# Changes to a minibinder against a BadM/Rrf2 family regulator

The target is a BadM/Rrf2 family transcriptional regulator from Candidatus Coatesbacteria.

Target sequence: MHVSTRSEYGCRAMLELARNHGRGRLSADEISNRQEIPERYLEQILLSLRRAGFIHSRRGPGGGYTLVRQPEEVNVADVIRTLDGHLAPVACASETAYQACTREDTCGLRWLWQTVRQDLASRLESTTFADLLKRETG

Starting binder sequence: GLEADYRRLMRRARRRPLLGLFIETVYEFFQRELAEAAGDPDRVRRLERAFRRFLDAAEAQLDQ

All structures and binding outcomes here are computed predictions, and none has been measured in an experiment.

## Design 1: R16Y, F22Y, A50T

With R16Y, F22Y and A50T in the binder, predicted binding is improved. In the loop before binder helix 2, Y16 keeps the contact with target E8 and removes a positive charge near target R12. Y22, on helix 2, meets the same nonpolar target residues as F22. On helix 3, A50 only grazes target L109, whereas T50 rests against target L112. Less repulsion and added packing are both plausible causes, but neither is isolated. This design becomes the parent sequence.

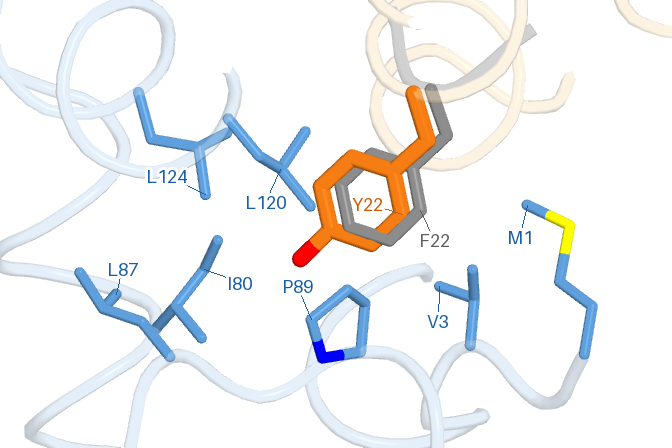
Binder F22Y near target M1, V3, P89, L120 and L124, with the old side chain gray, the new one orange and target residues blue. The close-ups each come from a single predicted structure, whose polar contacts are dashed; the text goes by what most predictions agree on, which may be fewer bonds.

## Design 2: E33F

E33F is predicted to be harmful. On binder helix 2, E33 has no stable partner, while F33 reaches target W111, T115 and V116. However, binder F29 loses target L112, and binder E24 loses its salt bridge to target R123. Two large rings a helical turn apart may crowd each other and shift the helix. The parent sequence stands.

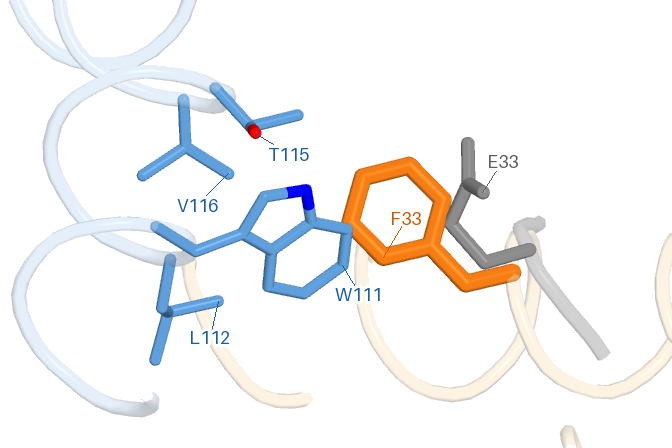
Binder E33F beside target W111, L112, T115 and V116.

## Design 3: F29V

Predicted binding is improved by F29V alone. On binder helix 2, F29 lies against target W111, L112, T115 and V116; valine gives up W111, keeps the others and adds target D119. A compact nonpolar side chain appears to fit this part of the target helix better than a ring. V29 joins the parent sequence.

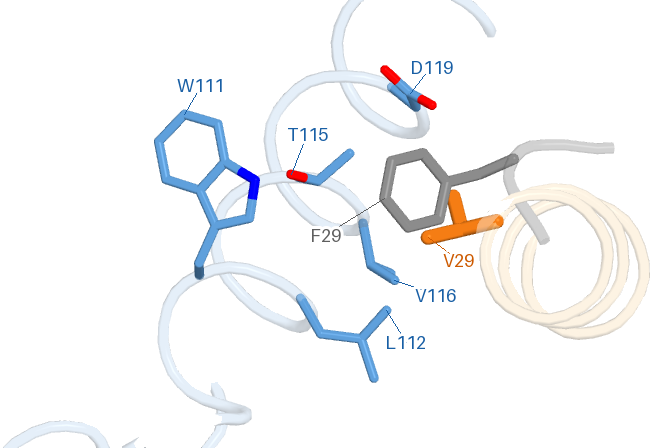
Binder F29V facing target W111, L112, T115, V116 and D119.

## Design 4: L18N, L47F

L18N and L47F together leave predicted binding unchanged. Near the start of binder helix 2, N18 loses leucine's contacts with target V3 and L124 but hydrogen bonds to the side chain and backbone of target S7. On helix 3, F47 settles against target L109 and W111, where L47 makes only light contact with the target. The new interactions may offset the lost nonpolar packing. Neither change is kept.

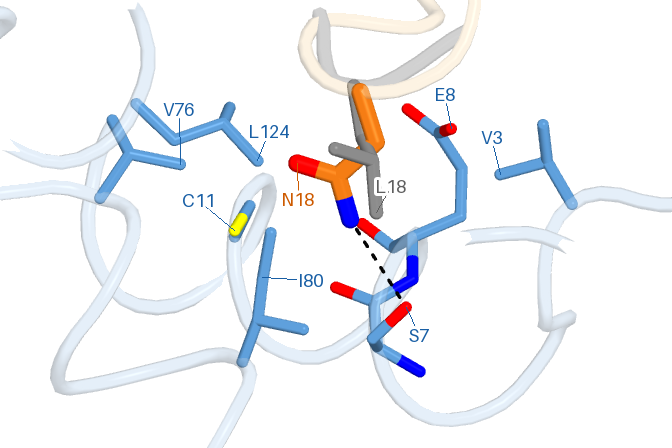
Binder L18N among target V3, S7, E8, C11, I80 and L124.

## Design 5: P17N, L18N, A57L

Combining P17N, L18N and A57L greatly reduces predicted binding. Binder P17 opens helix 2 against target C11, R12 and L132. N17 keeps only L132 of these, and although it gains a backbone hydrogen bond to target E8, those from binder R15 to target R12 and binder L19 to target E8 disappear. N18 again bonds to target S7, and position 57 only brushes target M1 with either residue. Since L18N is tolerated in design 4, the likeliest cause is loss of the proline, whose rigidity may position the neighboring backbone. The changes are dropped.

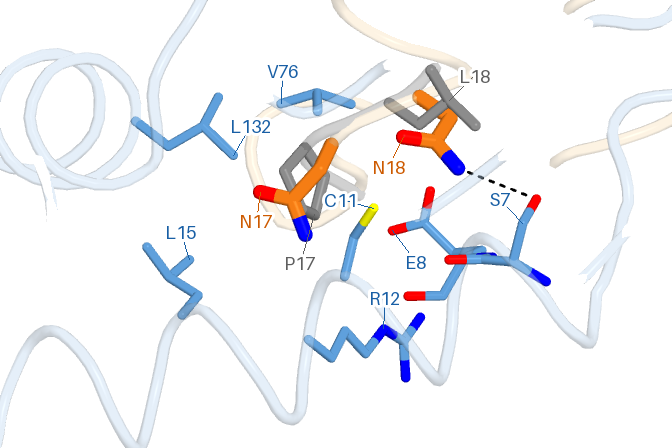
Binder L18N and P17N near target S7, E8, C11, R12 and L132.

## Design 6: Y22S, E24I, Q61L

Y22S, E24I and Q61L are predicted to be harmless as a set. S22 gives up tyrosine's packing with target M1, V90 and V116, and I24 cannot form the salt bridges to target R123 and R135. On binder helix 3, L61 loses the hydrogen bond to the backbone of target V3. The contacts do not explain why these losses cost so little. The parent sequence is retained.

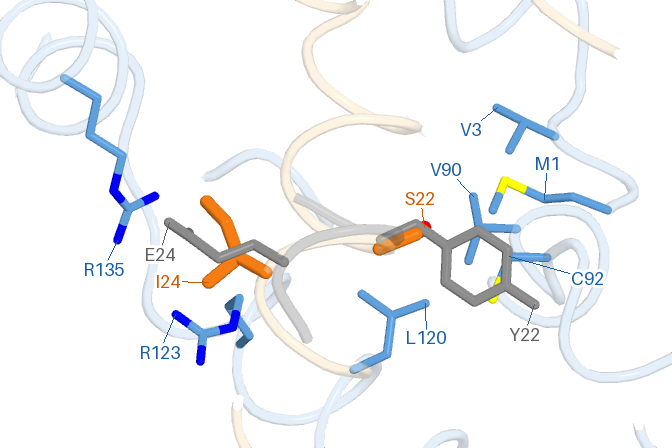
Binder Y22S and E24I with target M1, V90, L120, R123 and R135.

## Design 7: Y22L

Predicted binding is unchanged by Y22L. Leucine keeps target M1 and L120 and trades target V90 and V116 for V3. This nonpolar patch seems to need neither the ring nor the hydroxyl. The parent sequence keeps Y22.

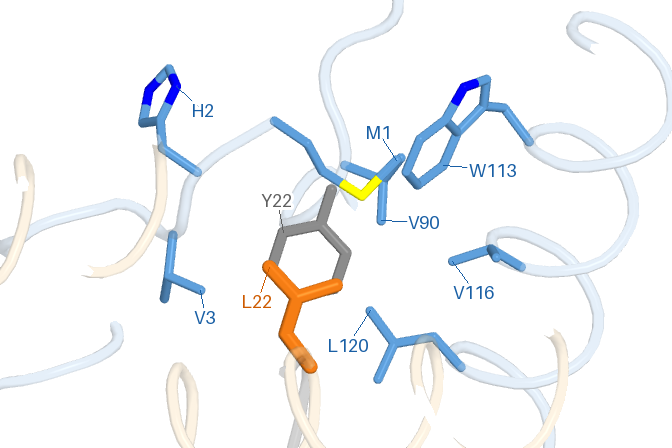
Binder Y22L among target M1, V3, V90, V116 and L120.

## Design 8: L21V, F54Q

The pair L21V and F54Q is predicted to be very harmful. On binder helix 2, the shorter V21 stays against target R123 but meets target L124 in place of L132. On helix 3, Q54 keeps target W113 and loses target M1. Binder T25 also loses its hydrogen bond to target R123, and binder V26 parts from target W113. Shorter reach at 21 or a polar group in the nonpolar site at 54 could be responsible. Both changes are discarded.

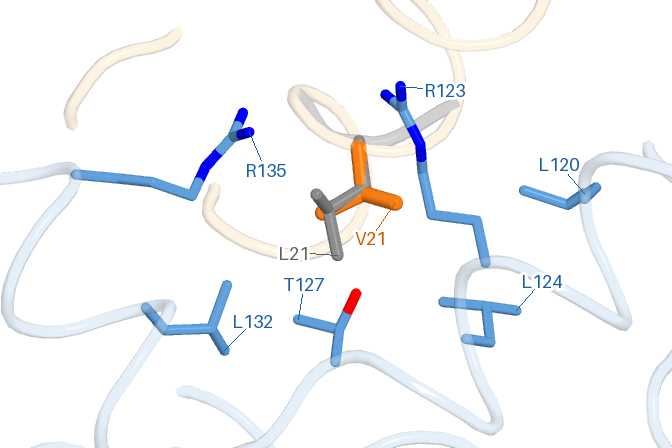
Binder L21V beside target R123, L124 and L132.

## Design 9: P17N, Y22E, F54I

With P17N, Y22E and F54I, predicted binding is sharply reduced. N17 loses proline's packing with target C11, R12 and L132, and the backbone bond from binder L19 to target E8 breaks again. E22 puts a charge beside nonpolar target A91 and L120, while I54 holds target W113 but not M1. The resemblance to design 5 points to P17N, though all three may contribute. None is carried forward.

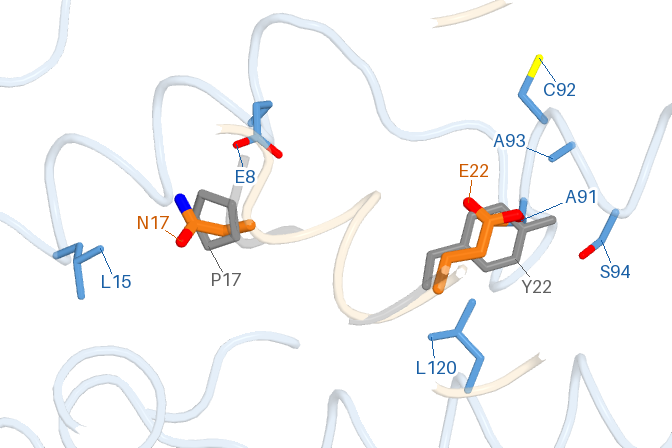
Binder Y22E and P17N with target E8, L15, A91 and L120.

## Design 10: E33A, F54Y, A58K

E33A, F54Y and A58K make no real difference to predicted binding. Binder position 33 shifts from target L112 to W111, and K58, like the alanine it replaces, only skims target M1. Y54 keeps target W113 and loses M1, as Q54 and I54 do, so that loss alone is unlikely to explain designs 8 and 9. An aromatic ring at 54 may matter more. The parent sequence stays as it is.

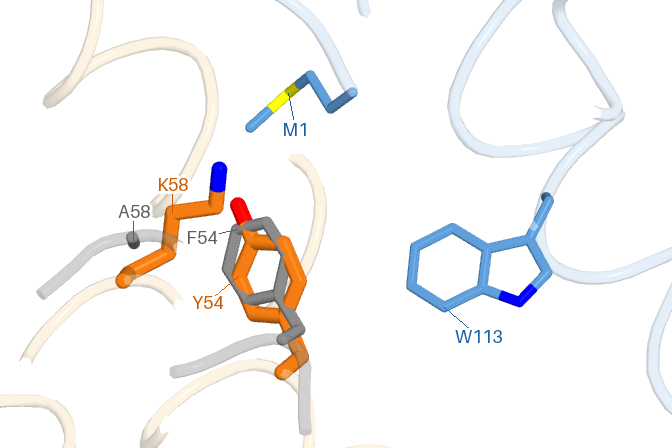
Binder F54Y and A58K near target M1 and W113.

## Design 11: L21Q, E24Q, Q61P

Predicted binding is reduced by L21Q, E24Q and Q61P. Q21 exchanges contact with target L132 for a hydrogen bond to target R135. Neutral Q24 loses the salt bridges to target R123 and R135, and P61 leaves target V3. Design 6 tolerates similar losses at 24 and 61, which casts suspicion on L21Q, although proline may also disturb the end of binder helix 3. The changes are set aside.

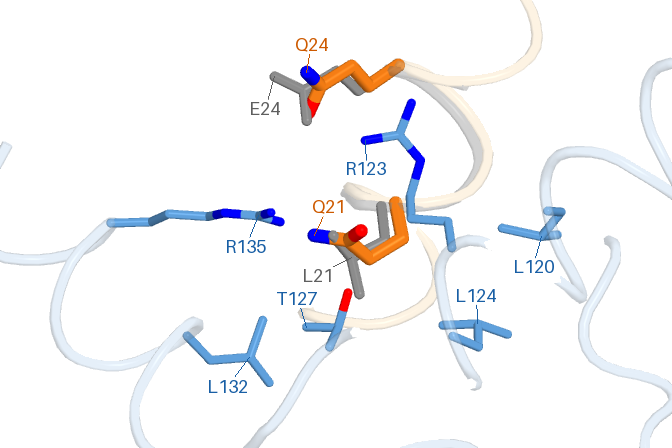
Binder L21Q and E24Q facing target R123, L124, L132 and R135.

## Design 12: Y16H, E33F

Together, Y16H and E33F are predicted to be helpful. In the binder loop, Y16 lies against target E8 and R12, whereas H16 hydrogen bonds to R12. E33 touches only target L112, while F33 covers target W111, L112 and T115, a surface suited to a nonpolar ring.

E33F is predicted to be harmful beside F29 in design 2, so the smaller V29 may now leave it room. H16 could also account for the gain, since neither change is tried alone in this background. Both enter the parent sequence.

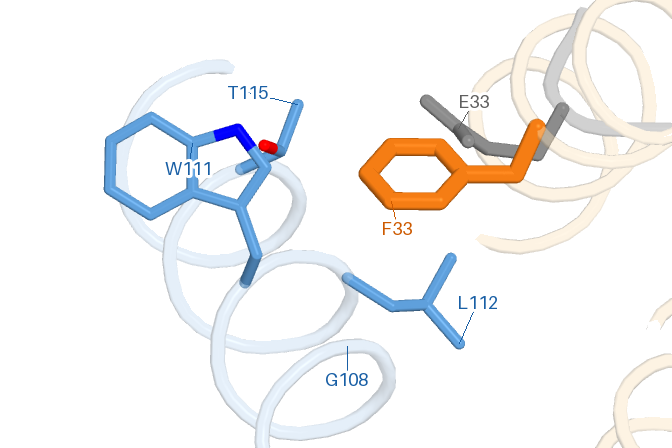
Binder E33F beside target G108, W111, L112 and T115.

## Design 13: P17W

P17W on its own greatly reduces predicted binding. Tryptophan keeps target L132, reaches target V76 and makes a backbone bond to target E8, but loses target R12. Binder L21 also moves off target L132. This single change supports the inference that the start of helix 2 needs the compact, rigid shape of proline. P17 stays.

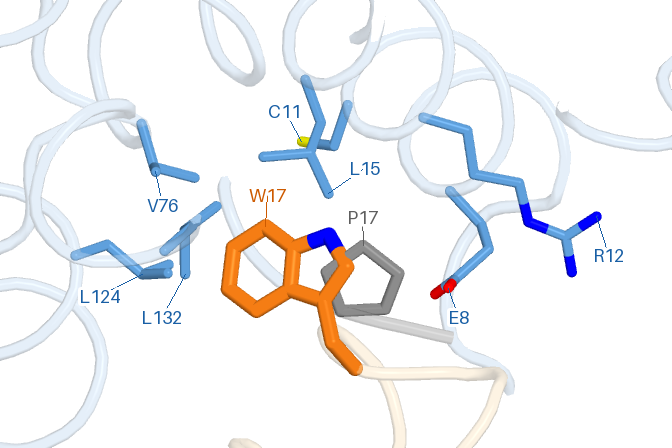
Binder P17W among target E8, R12, V76 and L132.

## Design 14: Y22L

In the current parent sequence, Y22L is again predicted to be harmless. Leucine retains target M1 and V3 and swaps target L120 for H2. The exact partners of binder position 22 appear to matter little, and the change is not adopted.

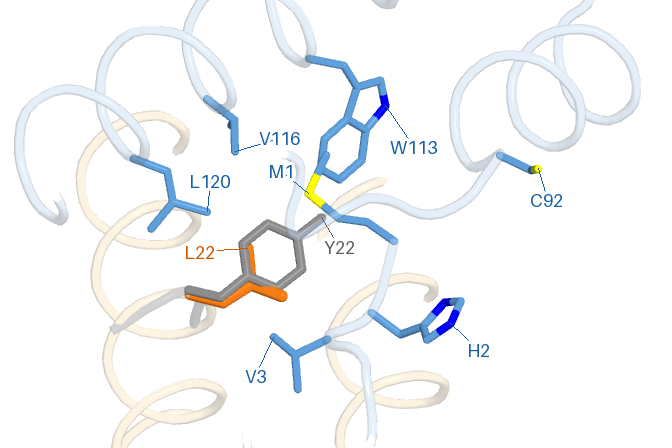
Binder Y22L near target M1, H2, V3 and L120.

## Design 15: V29H, F33Y, L47A

V29H, F33Y and L47A jointly reduce predicted binding. H29 gains a hydrogen bond to target D119 but loses target L112, and Y33 moves from target W111 and T115 toward G108 and L109. Binder position 47 remains marginal, and binder E24 loses its salt bridge to target R123. As in design 2, rings at both 29 and 33 may be too bulky. The parent sequence is kept.

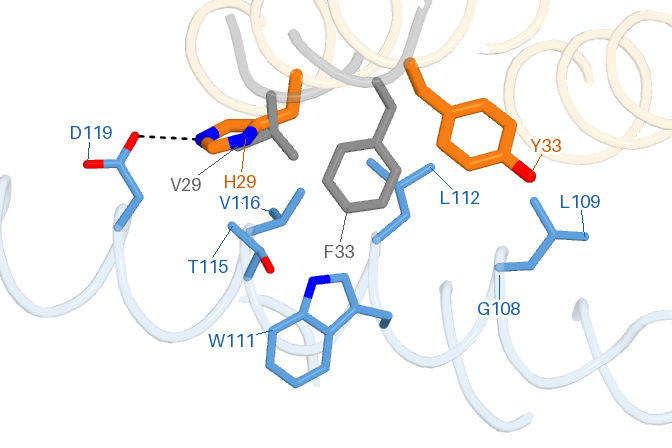
Binder V29H and F33Y along target G108, L109, W111, L112, T115 and D119.

## Design 16: L18F, F33Q, Q61H

The combination of L18F, F33Q and Q61H is predicted to be harmful. F18 loses target C11 while reaching target P89 and L124. Q33 loses target T115, and H61 no longer hydrogen bonds to target V3. That bond is dispensable in designs 6 and 10, so extra bulk at 18 or loss of the ring at 33 is the likelier cause. None of these changes is kept.

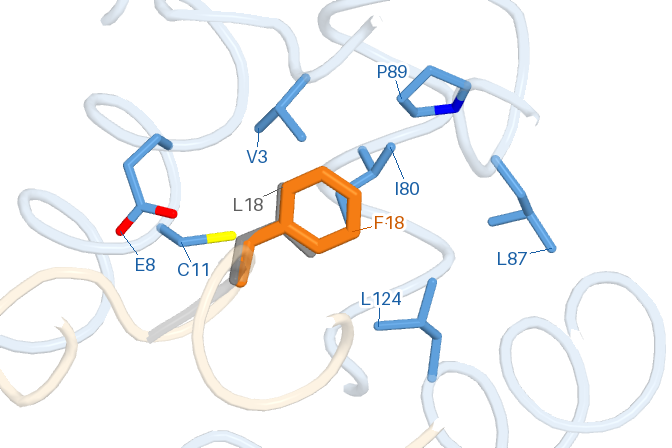
Binder L18F among target V3, E8, C11, I80, P89 and L124.

## The resulting sequence

Design 12 is the best overall. It carries R16H, F22Y, F29V, E33F and A50T relative to the start. Its predicted binding is greatly improved, and its interface is modelled with confidence.

Final binder sequence: GLEADYRRLMRRARRHPLLGLYIETVYEVFQRFLAEAAGDPDRVRRLERTFRRFLDAAEAQLDQ

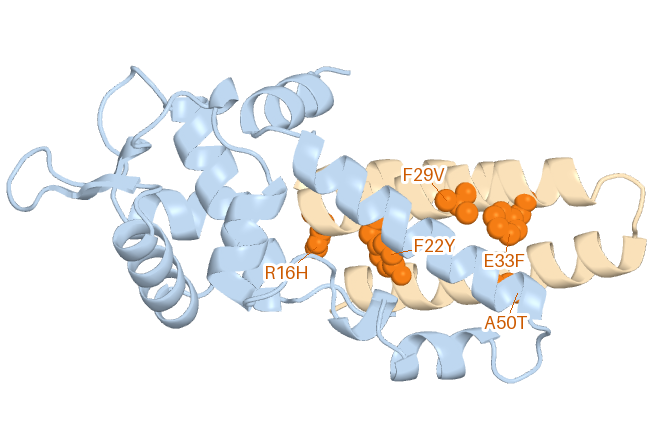
The whole final complex, with the target pale blue, the binder pale orange and side chains that differ from the start as orange spheres.

## What the predictions favor for this target

Binder helix 2 carries most of the interface. At its start, the predictions favor proline at 17, with the backbones of L18 and L19 bonding to target E8 and an uncharged residue such as histidine at 16 beside target R12. Leucine suits binder position 18, though asparagine is tolerated alongside L47F. Leucine also appears preferable at 21, where it reaches target L132.

Farther along, the favored pairing is a small nonpolar residue at 29 with phenylalanine at 33, against target W111, L112, T115 and V116. Binder E24, E28 and R32 complement the charges of target R123, R135 and D119, although E24 can be replaced in one combination and the other two are untested. On helix 3, the predictions lean toward an aromatic residue at 54 beside target W113. Binder positions 22 and 61 are more permissive.

The predictions argue most clearly against replacing P17, and also against placing rings at both 29 and 33. Shorter or polar residues at 21 and nonaromatic residues at 54 look unfavorable too, though that evidence comes only from combined changes.